# A nanobody against a streptococcal DNA alkylation repair enzyme

A binder for this site must cover greasy and aromatic side chains while accommodating the charges and backbone groups scattered among them. The target, a DNA alkylation repair enzyme from Streptococcus, presents this mixture across helices and loops. All structures and changes in binding described here come from computation, with none measured experimentally.

Target sequence: MSLADLLEELEAAKDLEKAGPMEAYMRNQFPFLGIVAPERNALYKKYFPSAKKAKVIDWAFVETCWEKEPREYQYVAANYLKAMQSYLTESDLPNLSVWS

Starting nanobody: QVQLVESGGGLVQPGGSLRLSCAASGFTVSDYDMAWFRQAPGKEREGVSWLIPFIDLTTYVDSVKDRFTISRHNANNTVYLQMNMLKPEDTAIYYCAAKRFVPGPRRGENSTYWGQGTQVTVSS

The predicted pose of the binder on its target:
């Protein structure tokens, strides 16, 4: 079960009928795929157990999610990082936020 | 008009505890990445603990893990740092910091807001 397969399944589930109301709720600040939280949670349950066995954060996956504009990719990246938080190290913190 | 005001510092014996408070105004703490940094004499400022609401993450530098706990109380718009089992090497000025979270390709674009700091001294 790969994280690339997760992103394929996420994209395949997009629902333009749901995307409009989600975008309006966020004052049109973000495009949406139209994938609601229960659907995303099912993807996390399906794919994250295998990803956790690596015991190392796949930052390339996180960056891929962050490069995409639809909001659900940021939610996927956030939930992935939350699931993997025990593997975060001090050197990973610049990847999360730049503090000046 | 963003303001961060730290309080709760002081002198404490090794093994003791302190709770630092960071009262925020001009924004809602649940919408911002919040952090505690510290600066010991003659050293550069270093990160201590982070609270990143968008990913529901709290994390810590290794030297304070299992001793320090960051938390927030949304009703009074305040972030806390509970510091237990304090050691002399924890002696520093502690700063609260806030940065608006912008996920995705713009995540580095916002300025950091800093408090003025509160002194923590761990000494016999």
């Amino acid at each position: 079960m790969s994280l690339a397969d997760l992103l394929e399944e996420l994209e395949a589930a997009k629902d333009l009928e749901k995307a409009g109301p989600m975008e309006a709720y966020m004052r049109n600040q973000f495009p949406f795929l139209g994938i609601v939280a229960p659907e995303r949670n099912a993807l996390y349950k399906k794919y994250f157990p295998s990803a956790k066995k690596a015991k190392v954060i796949d930052w390339a996956f996180v960056e891929t999610c962050w490069e995409k504009e639809p909001r659900e990719y940021q939610y996927v990246a956030a939930n992935y990082l939350k699931a993997m938080q025990s593997y975060l190290t001090e050197s990973d913190l610049p990847n999360l936020s730049v503090w000046s | 008009q963003v303001q961060l005001v730290e309080s709760g510092g002081g002198l404490v014996q090794p093994g003791g505890s302190l709770r630092l408070s960071c009262a925020a105004s001009g924004f809602t703490v649940s919408d911002y990445d919040m952090a505690w940094f510290r600066q010991a004499p003659g050293k550069e400022r270093e990160g201590v603990s982070w609270l990143i609401p968008f990913i529901d993450l709290t994390t810590y530098v290794d030297s304070v893990k299992d001793r320090f706990t960051i938390s927030r109380h949304n009703a009074n718009n305040t972030v806390y740092l509970q510091m237990n089992m304090l050691k002399p090497e924890d002696t520093a000025i502690y700063y609260c910091a806030a940065k608006r979270f912008v996920p995705g390709p713009r995540r580095g674009e916002n300025s950091t807001y800093w408090g003025q700091g509160t002194q923590v001294t761990v000494s016999s």

Residues are numbered sequentially along each chain, not by an antibody scheme. Initially, the nanobody's CDR2 loop lies along the target's helical face from Arg71 to Gln85, and CDR3 reaches target Trp66. Several framework and loop residues surround target Trp99. Every substitution is in the nanobody, and each mutant is built on and compared with the best design so far.

## CDR2 and the helical face

Thr58Arg + Thr59Arg is expected to hurt binding. These CDR2 threonines only graze target Gln85 and Leu93, respectively. The mutant cannot be placed reliably on the target, so its contacts are unknown. Adjacent long, positive side chains may be hard to accommodate beside a partly hydrophobic surface.

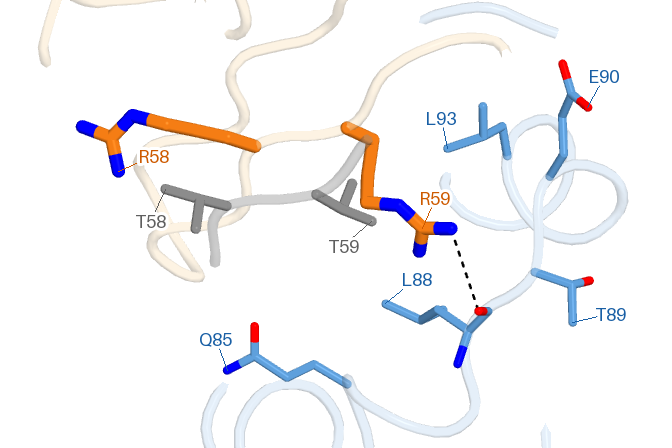
Thr58Arg and Thr59Arg near target Gln85, Leu88, Glu90 and Leu93, with old side chains in gray, new ones in orange and target residues in blue. Each close-up shows one of several predicted models, with close polar atoms joined by dashes; the discussion ignores those that don't recur across predictions.

Ile55Gln + Gly104Arg is also expected to hurt. Ile55 in CDR2 rests against target Ala78 and Leu81, while Gly104 in CDR3 skims target Trp66 and Gln74. No dependable complex emerges. A polar amide plausibly suits the nonpolar patch less well than isoleucine, although arginine could also crowd the CDR3 loop.

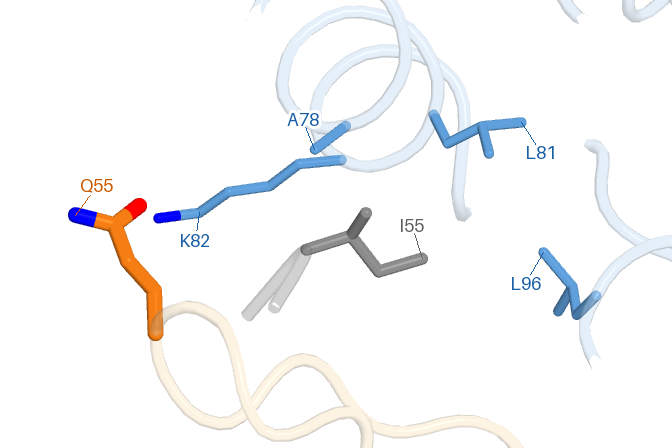
Ile55Gln laid onto the earlier design's pose, with target Ala78, Leu81, Lys82 and Leu96.

For Phe54His + Gly104Ala, the expected effect is again to hurt binding. Phe54 in CDR2 lies against target Arg71, Gln74, Tyr75 and Ala78. Histidine offers that surface a smaller, more polar ring, and alanine restricts the backbone at the CDR3 glycine near target Trp66. The binding geometry becomes uncertain, and either change could be responsible.

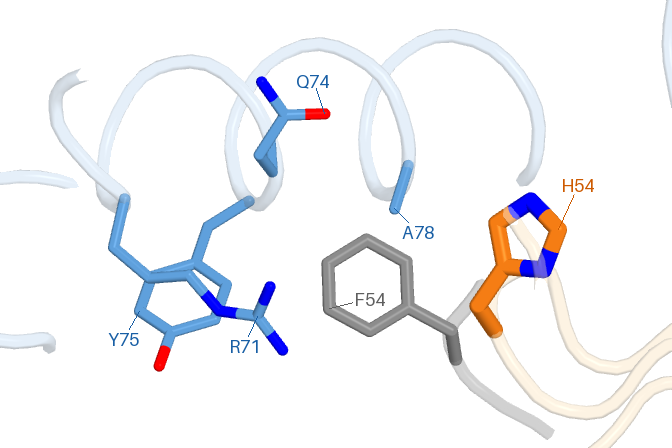
Phe54His beside target Arg71, Gln74, Tyr75 and Ala78.

Phe54Tyr + Leu57Ile is expected to leave binding about the same. Tyrosine keeps the six-membered ring, contacts target Trp66 and Ala78, and hydrogen-bonds to Trp66 and the backbone of target Gln74 and Ala78. Ile57 only brushes target Gln85 and Leu88, where leucine sat firmly. Contacts also lapse elsewhere, including that of nanobody Val61 with target Glu90. Gains and losses may cancel, and neither substitution is kept.

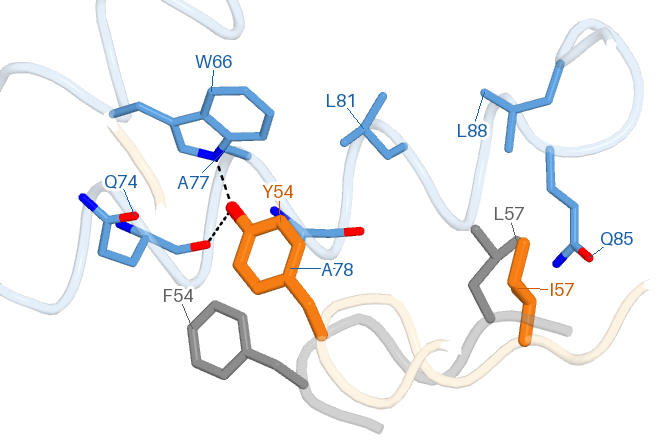
Phe54Tyr and Leu57Ile with target Trp66, Gln74, Ala78, Gln85 and Leu88.

## The Trp99 pocket and neighbouring loops

Ala97Ile + Arg107Lys, both in CDR3, is expected to make little difference. Nanobody Ala97 touches target Trp99, but the larger isoleucine does not hold that contact. Lys107 forms a salt bridge with target Glu63 in place of arginine's contact with target Trp66. Nanobody Thr112 and Trp114 lose their hold on the target's tail, perhaps offsetting the new charge pair. The starting design remains the best design so far.

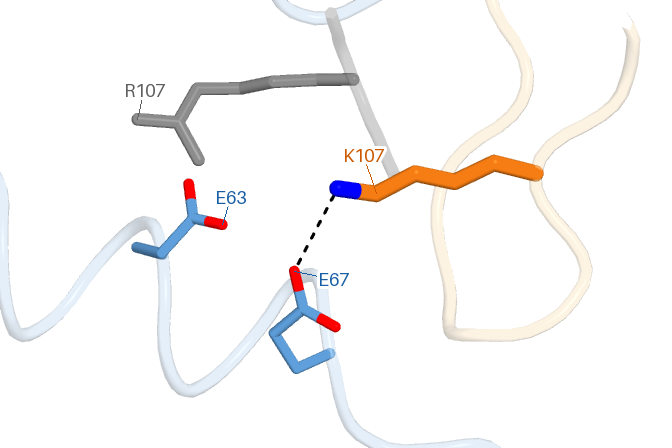
Arg107Lys near target Glu63 and Glu67, with the old binder laid onto the new pose.

No appreciable change is expected from Ala35Ser + Leu57Val. Serine at this CDR1 position is small enough to sit against target Trp99 as alanine does. The shorter Val57 keeps target Gln85 but no longer reaches Leu88. Nanobody Phe101 picks up target Trp66, while contacts with target Ser100 disappear. These conservative changes appear tolerated but are not carried forward.

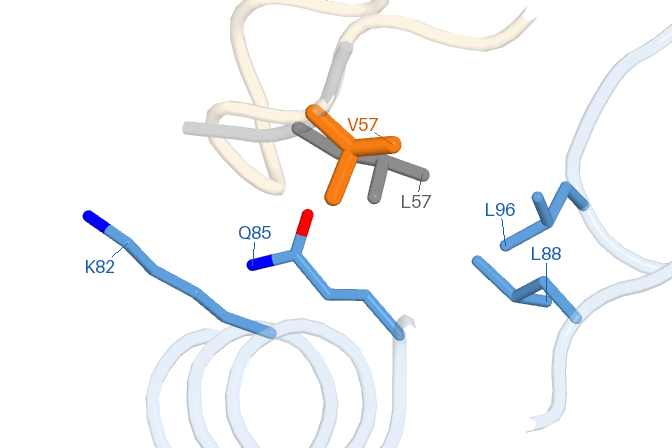
Leu57Val beside target Lys82, Gln85, Leu88 and Leu96.

Ile52Gln + Leu57Ile + Thr112Ile is expected to help greatly. In CDR2, Gln52 preserves isoleucine's contact with target Leu96 and adds a hydrogen bond to its backbone. Ile57 retains target Gln85 and exchanges Leu88 for Lys82 and Leu96. In CDR3, Ile112 gives up threonine's hydrogen bond to the backbone of target Ser100 but presents a wholly nonpolar side chain to target Trp99. Nanobody Phe54 and Phe101 also gain contact with target Trp66, and Thr59 with target Leu93.

The gain may come from satisfying a backbone polar group while improving the nonpolar fit around it. No substitution can take sole credit, and Leu57Ile brought no net benefit when paired with Phe54Tyr. All three are carried forward in what is now the best design so far.

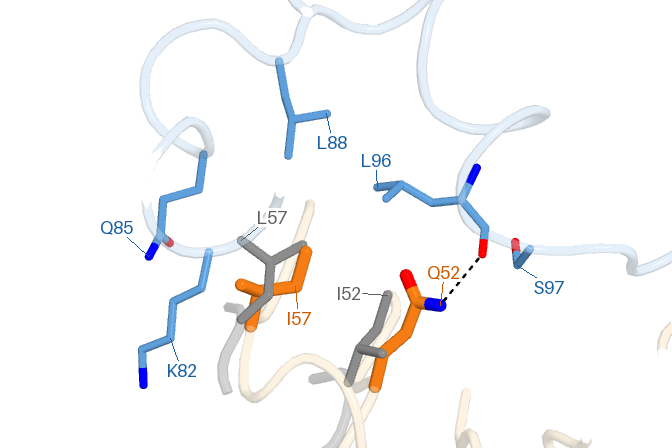
Ile52Gln and Leu57Ile with target Lys82, Gln85, Leu88, Leu96 and Ser97.

## Contacts from Trp66 to Ser100

Phe54Met + Ile57Thr is expected to hurt substantially. The phenylalanine spans target Trp66, Arg71, Gln74, Tyr75 and Ala78, whereas methionine retains only Trp66. Thr57 loses target Lys82 and Leu96 and scarcely meets Gln85. A flexible chain seems a poor replacement for the flat ring, and threonine supplies less nonpolar surface than isoleucine.

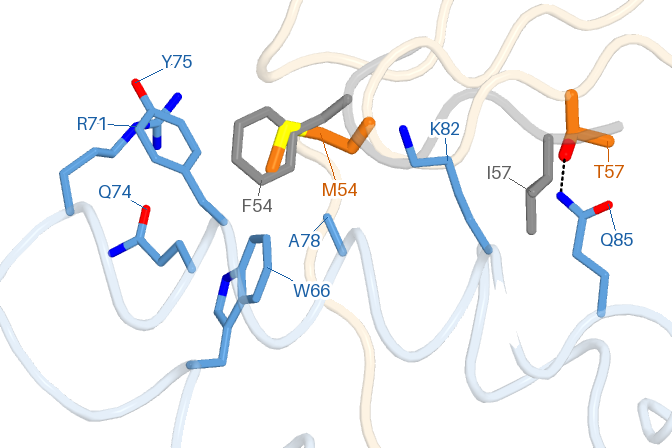
Phe54Met and Ile57Thr with target Trp66, Arg71, Gln74, Tyr75, Ala78, Lys82 and Gln85.

Ile57Arg + Pro103Gly + Gly104Ala is likewise expected to hurt badly. Arginine puts a positive charge where isoleucine meets target Lys82 and Leu96. In the best design so far, Pro103 rests on target Trp66 and Gln74, and Gly104 makes a backbone-to-backbone hydrogen bond with Trp66. The mutant has no reliable placement, possibly because of charge repulsion or a reshaped CDR3 turn.

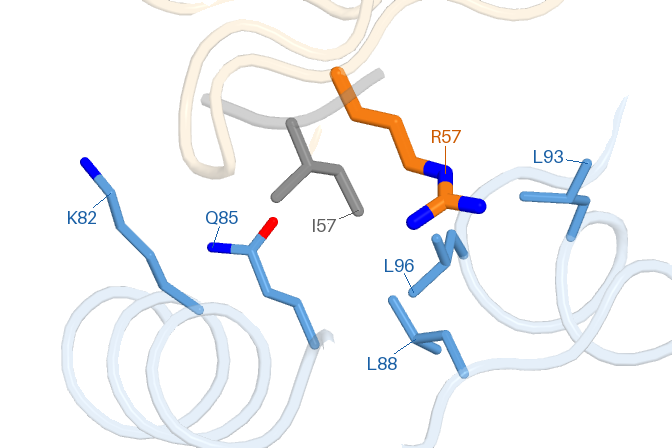
Ile57Arg near target Lys82, Gln85, Leu88, Leu93 and Leu96.

With Asp33Glu + Arg106His, binding is expected to be hurt severely. Asp33 in CDR1 only grazes target Trp99. The longer glutamate reaches target Ser97, Val98 and Trp99 and hydrogen-bonds to the Val98 backbone, while neither residue at CDR3 position 106 engages the target consistently. However, the nanobody moves: its Trp50 loses target Leu93, and its Phe54 loses target Trp66 and Gln74. The local gain seems to come at the expense of the wider fit.

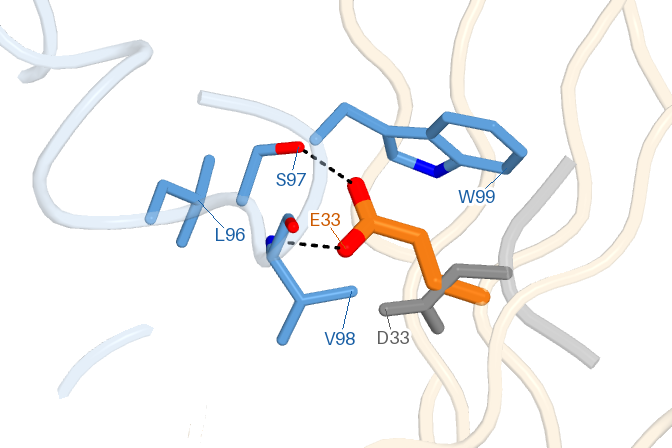
Asp33Glu beside target Leu96, Ser97, Val98 and Trp99.

Phe54Ile + Ile57Met + Arg106Tyr is expected to hurt considerably. It removes the ring lying against the target helix, puts a flexible chain where Ile57 meets target Lys82, Gln85 and Leu96, and alters a CDR3 residue with no lasting contact. The complex is too uncertain to interpret, though the result fits a preference for a large aromatic residue at position 54.

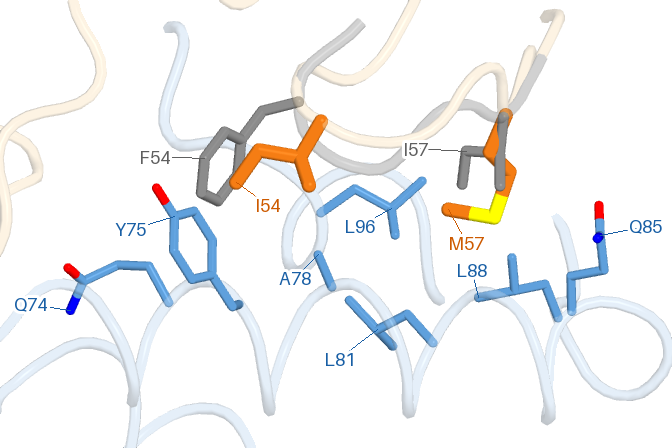
Phe54Ile and Ile57Met with target Gln74, Tyr75, Ala78, Leu81, Gln85, Leu88 and Leu96.

The mutant Ile55Thr + Ser111Pro + Ile112Val is expected to hurt binding sharply. It shortens the side chains that cover target Ala78 and Leu81 (Ile55) and target Trp99 (Ile112). Ser111 has no persistent target contact, but proline would constrain the CDR3 backbone there. Without a trustworthy model of the complex, lost nonpolar surface and loop distortion are both possible explanations.

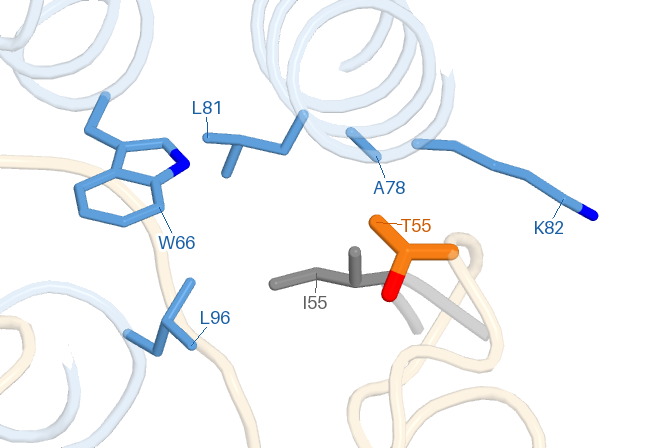
Ile55Thr near target Trp66, Ala78, Leu81, Lys82 and Leu96.

Asp33Phe + Asp56Thr + Ile112Asn is also expected to hurt a great deal. Threonine cannot reproduce the salt bridge from Asp56 in CDR2 to target Lys82. Near target Trp99, a bulky ring replaces the small Asp33 and a polar amide replaces Ile112. Any of these could explain why no convincing binding arrangement is found.

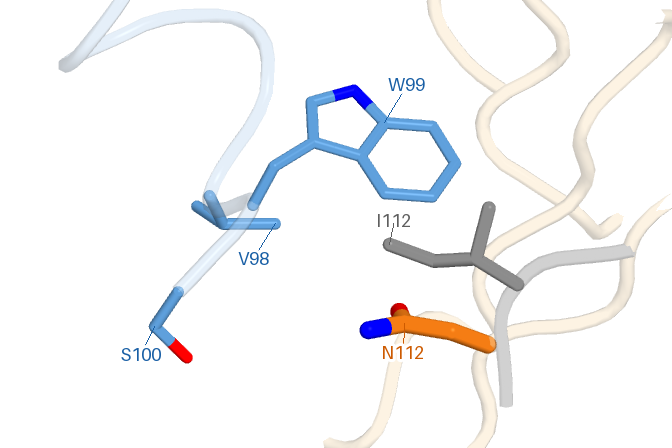
Ile112Asn beside target Val98, Trp99 and Ser100.

Ile55Thr + Thr59Val + Ala97Met is expected to hurt markedly. Thr55 keeps target Ala78 but loses Leu81, while Val59 touches target Leu93 as threonine does. Met97 fails to maintain alanine's contact with target Trp99. The nanobody settles differently, separating its Ala35 and Phe37 from Trp99 and breaking the hydrogen bond from its Gln52 to target Leu96. Methionine may crowd the pocket, although the isoleucine tolerated there earlier shows that extra bulk need not be this costly.

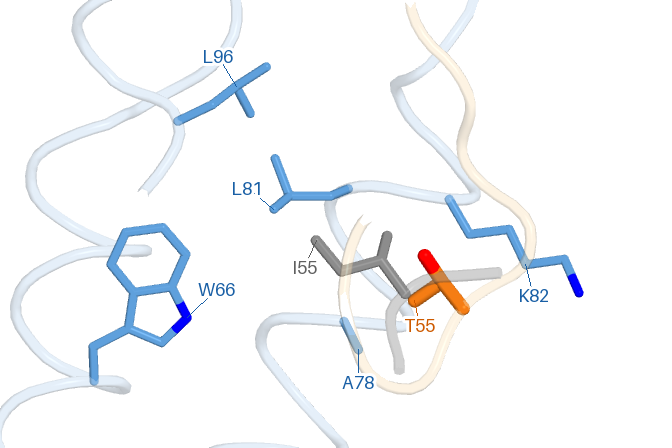
Ile55Thr with target Trp66, Ala78, Leu81, Lys82 and Leu96.

## CDR3 and the surface around Trp66

Pro103Arg + Arg107Lys is expected to help. Arg103 retains proline's contact with target Trp66 while giving up Gln74. Its backbone hydrogen-bonds to target Arg71, and its side chain to the backbone of target Leu96. Lys107 makes no steady contact, so Arg107's salt bridge with target Glu63 and its contact with Trp66 are lost.

Arginine's long stem and polar tip appear well suited to linking these parts of the target. The contacts point to Arg103 as the source of the gain, but it is never tested alone. Both substitutions are kept, and this mutant becomes the best design so far.

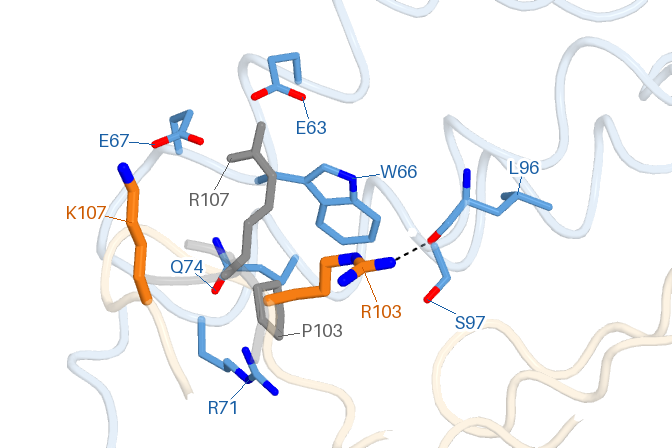
Pro103Arg and Arg107Lys with target Glu63, Trp66, Arg71, Gln74 and Leu96.

Arg103Phe + Pro105Ala + Ile112Leu is expected to hurt strongly. Phe103 lies against target Trp66 and Gln74, but the hydrogen bonds to target Arg71 and Leu96 vanish. Ala105 loses proline's contacts with target Glu67, Lys68 and Glu69, while Leu112 still meets target Trp99. Nanobody Phe54 also parts from Trp66. Aromatic contact apparently cannot make up for the missing polar links and proline ring.

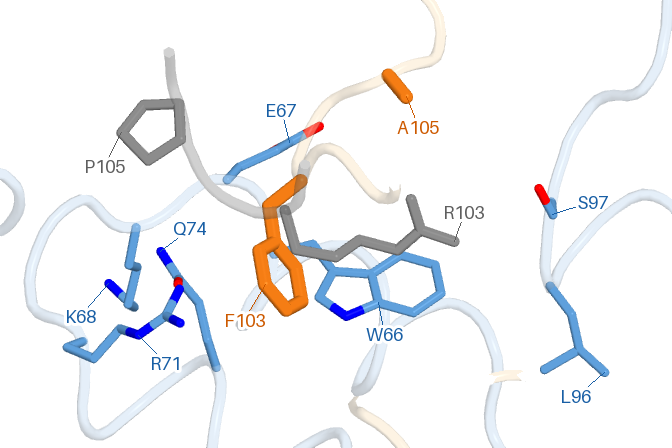
Arg103Phe and Pro105Ala with target Trp66, Glu67, Lys68, Arg71, Gln74 and Leu96.

For Asp56Leu + Arg103Tyr, the expectation is again that binding is hurt badly. Leucine removes the negative partner of target Lys82, and the rigid tyrosine may be unable to follow arginine's path to the backbone of target Leu96. The mutant's placement is unresolved, leaving the two effects inseparable.

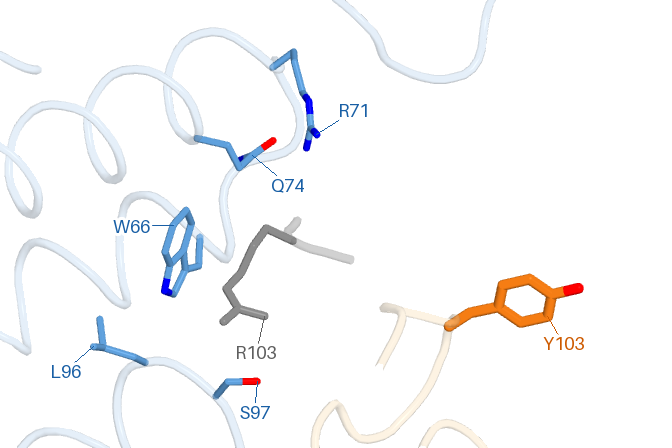
Arg103Tyr laid onto the earlier design's pose, with target Trp66, Arg71, Gln74 and Leu96.

Ala97Leu + Pro105Phe is expected to hurt heavily. Both substitutions enlarge compact CDR3 residues: Ala97 against target Trp99, and Pro105 against target Glu67, Lys68 and Glu69. No credible complex results. Crowding at either site, or loss of proline's hold on the loop shape, could account for this.

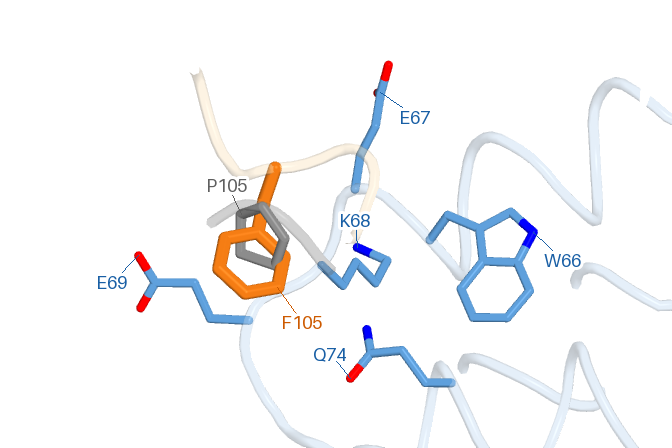
Pro105Phe near target Trp66, Glu67, Lys68, Glu69 and Gln74.

## What the target wants from a binder

The best design overall carries Ile52Gln + Leu57Ile + Pro103Arg + Arg107Lys + Thr112Ile. Its interface is modelled with confidence, and it is predicted to bind far better than the starting nanobody.

Final nanobody: QVQLVESGGGLVQPGGSLRLSCAASGFTVSDYDMAWFRQAPGKEREGVSWLQPFIDITTYVDSVKDRFTISRHNANNTVYLQMNMLKPEDTAIYYCAAKRFVRGPRKGENSIYWGQGTQVTVSS

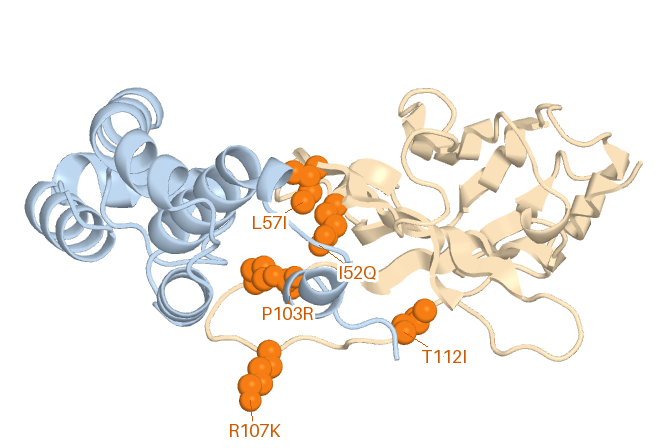
The whole final complex, with the target in pale blue, the nanobody in pale orange and side chains that differ from the start as orange spheres.

Along the target's helical face, the predictions favor a large aromatic ring at nanobody position 54, either phenylalanine or possibly tyrosine. They also favor branched hydrophobic residues at 55 and 57, and Asp56 opposite target Lys82. Around target Trp99, they favor a pocket lined by nanobody Phe37, Trp50, Lys99 and Ile112, with small residues at 35 and 97.

The favored polar contacts often involve the target's backbone. Nanobody Gln52 and Arg103 both bond to that of target Leu96, and Gly104 to that of target Trp66, while the adjoining Pro105 rests on the target's Glu67 to Glu69 loop.

The predictions disfavor designs that lose the six-membered ring at 54, put polar residues at 55 or 57, remove the charge at 56, or place aromatics at 103. The same holds for arginines at 58 and 59, larger residues at 33, leucine or methionine at 97, and replacements for Gly104 or Pro105. Because substitutions always come in combination, these preferences are inferences. Overall, the predictions favor adding hydrogen bonds while preserving the nonpolar fit on both the helical face and target Trp99.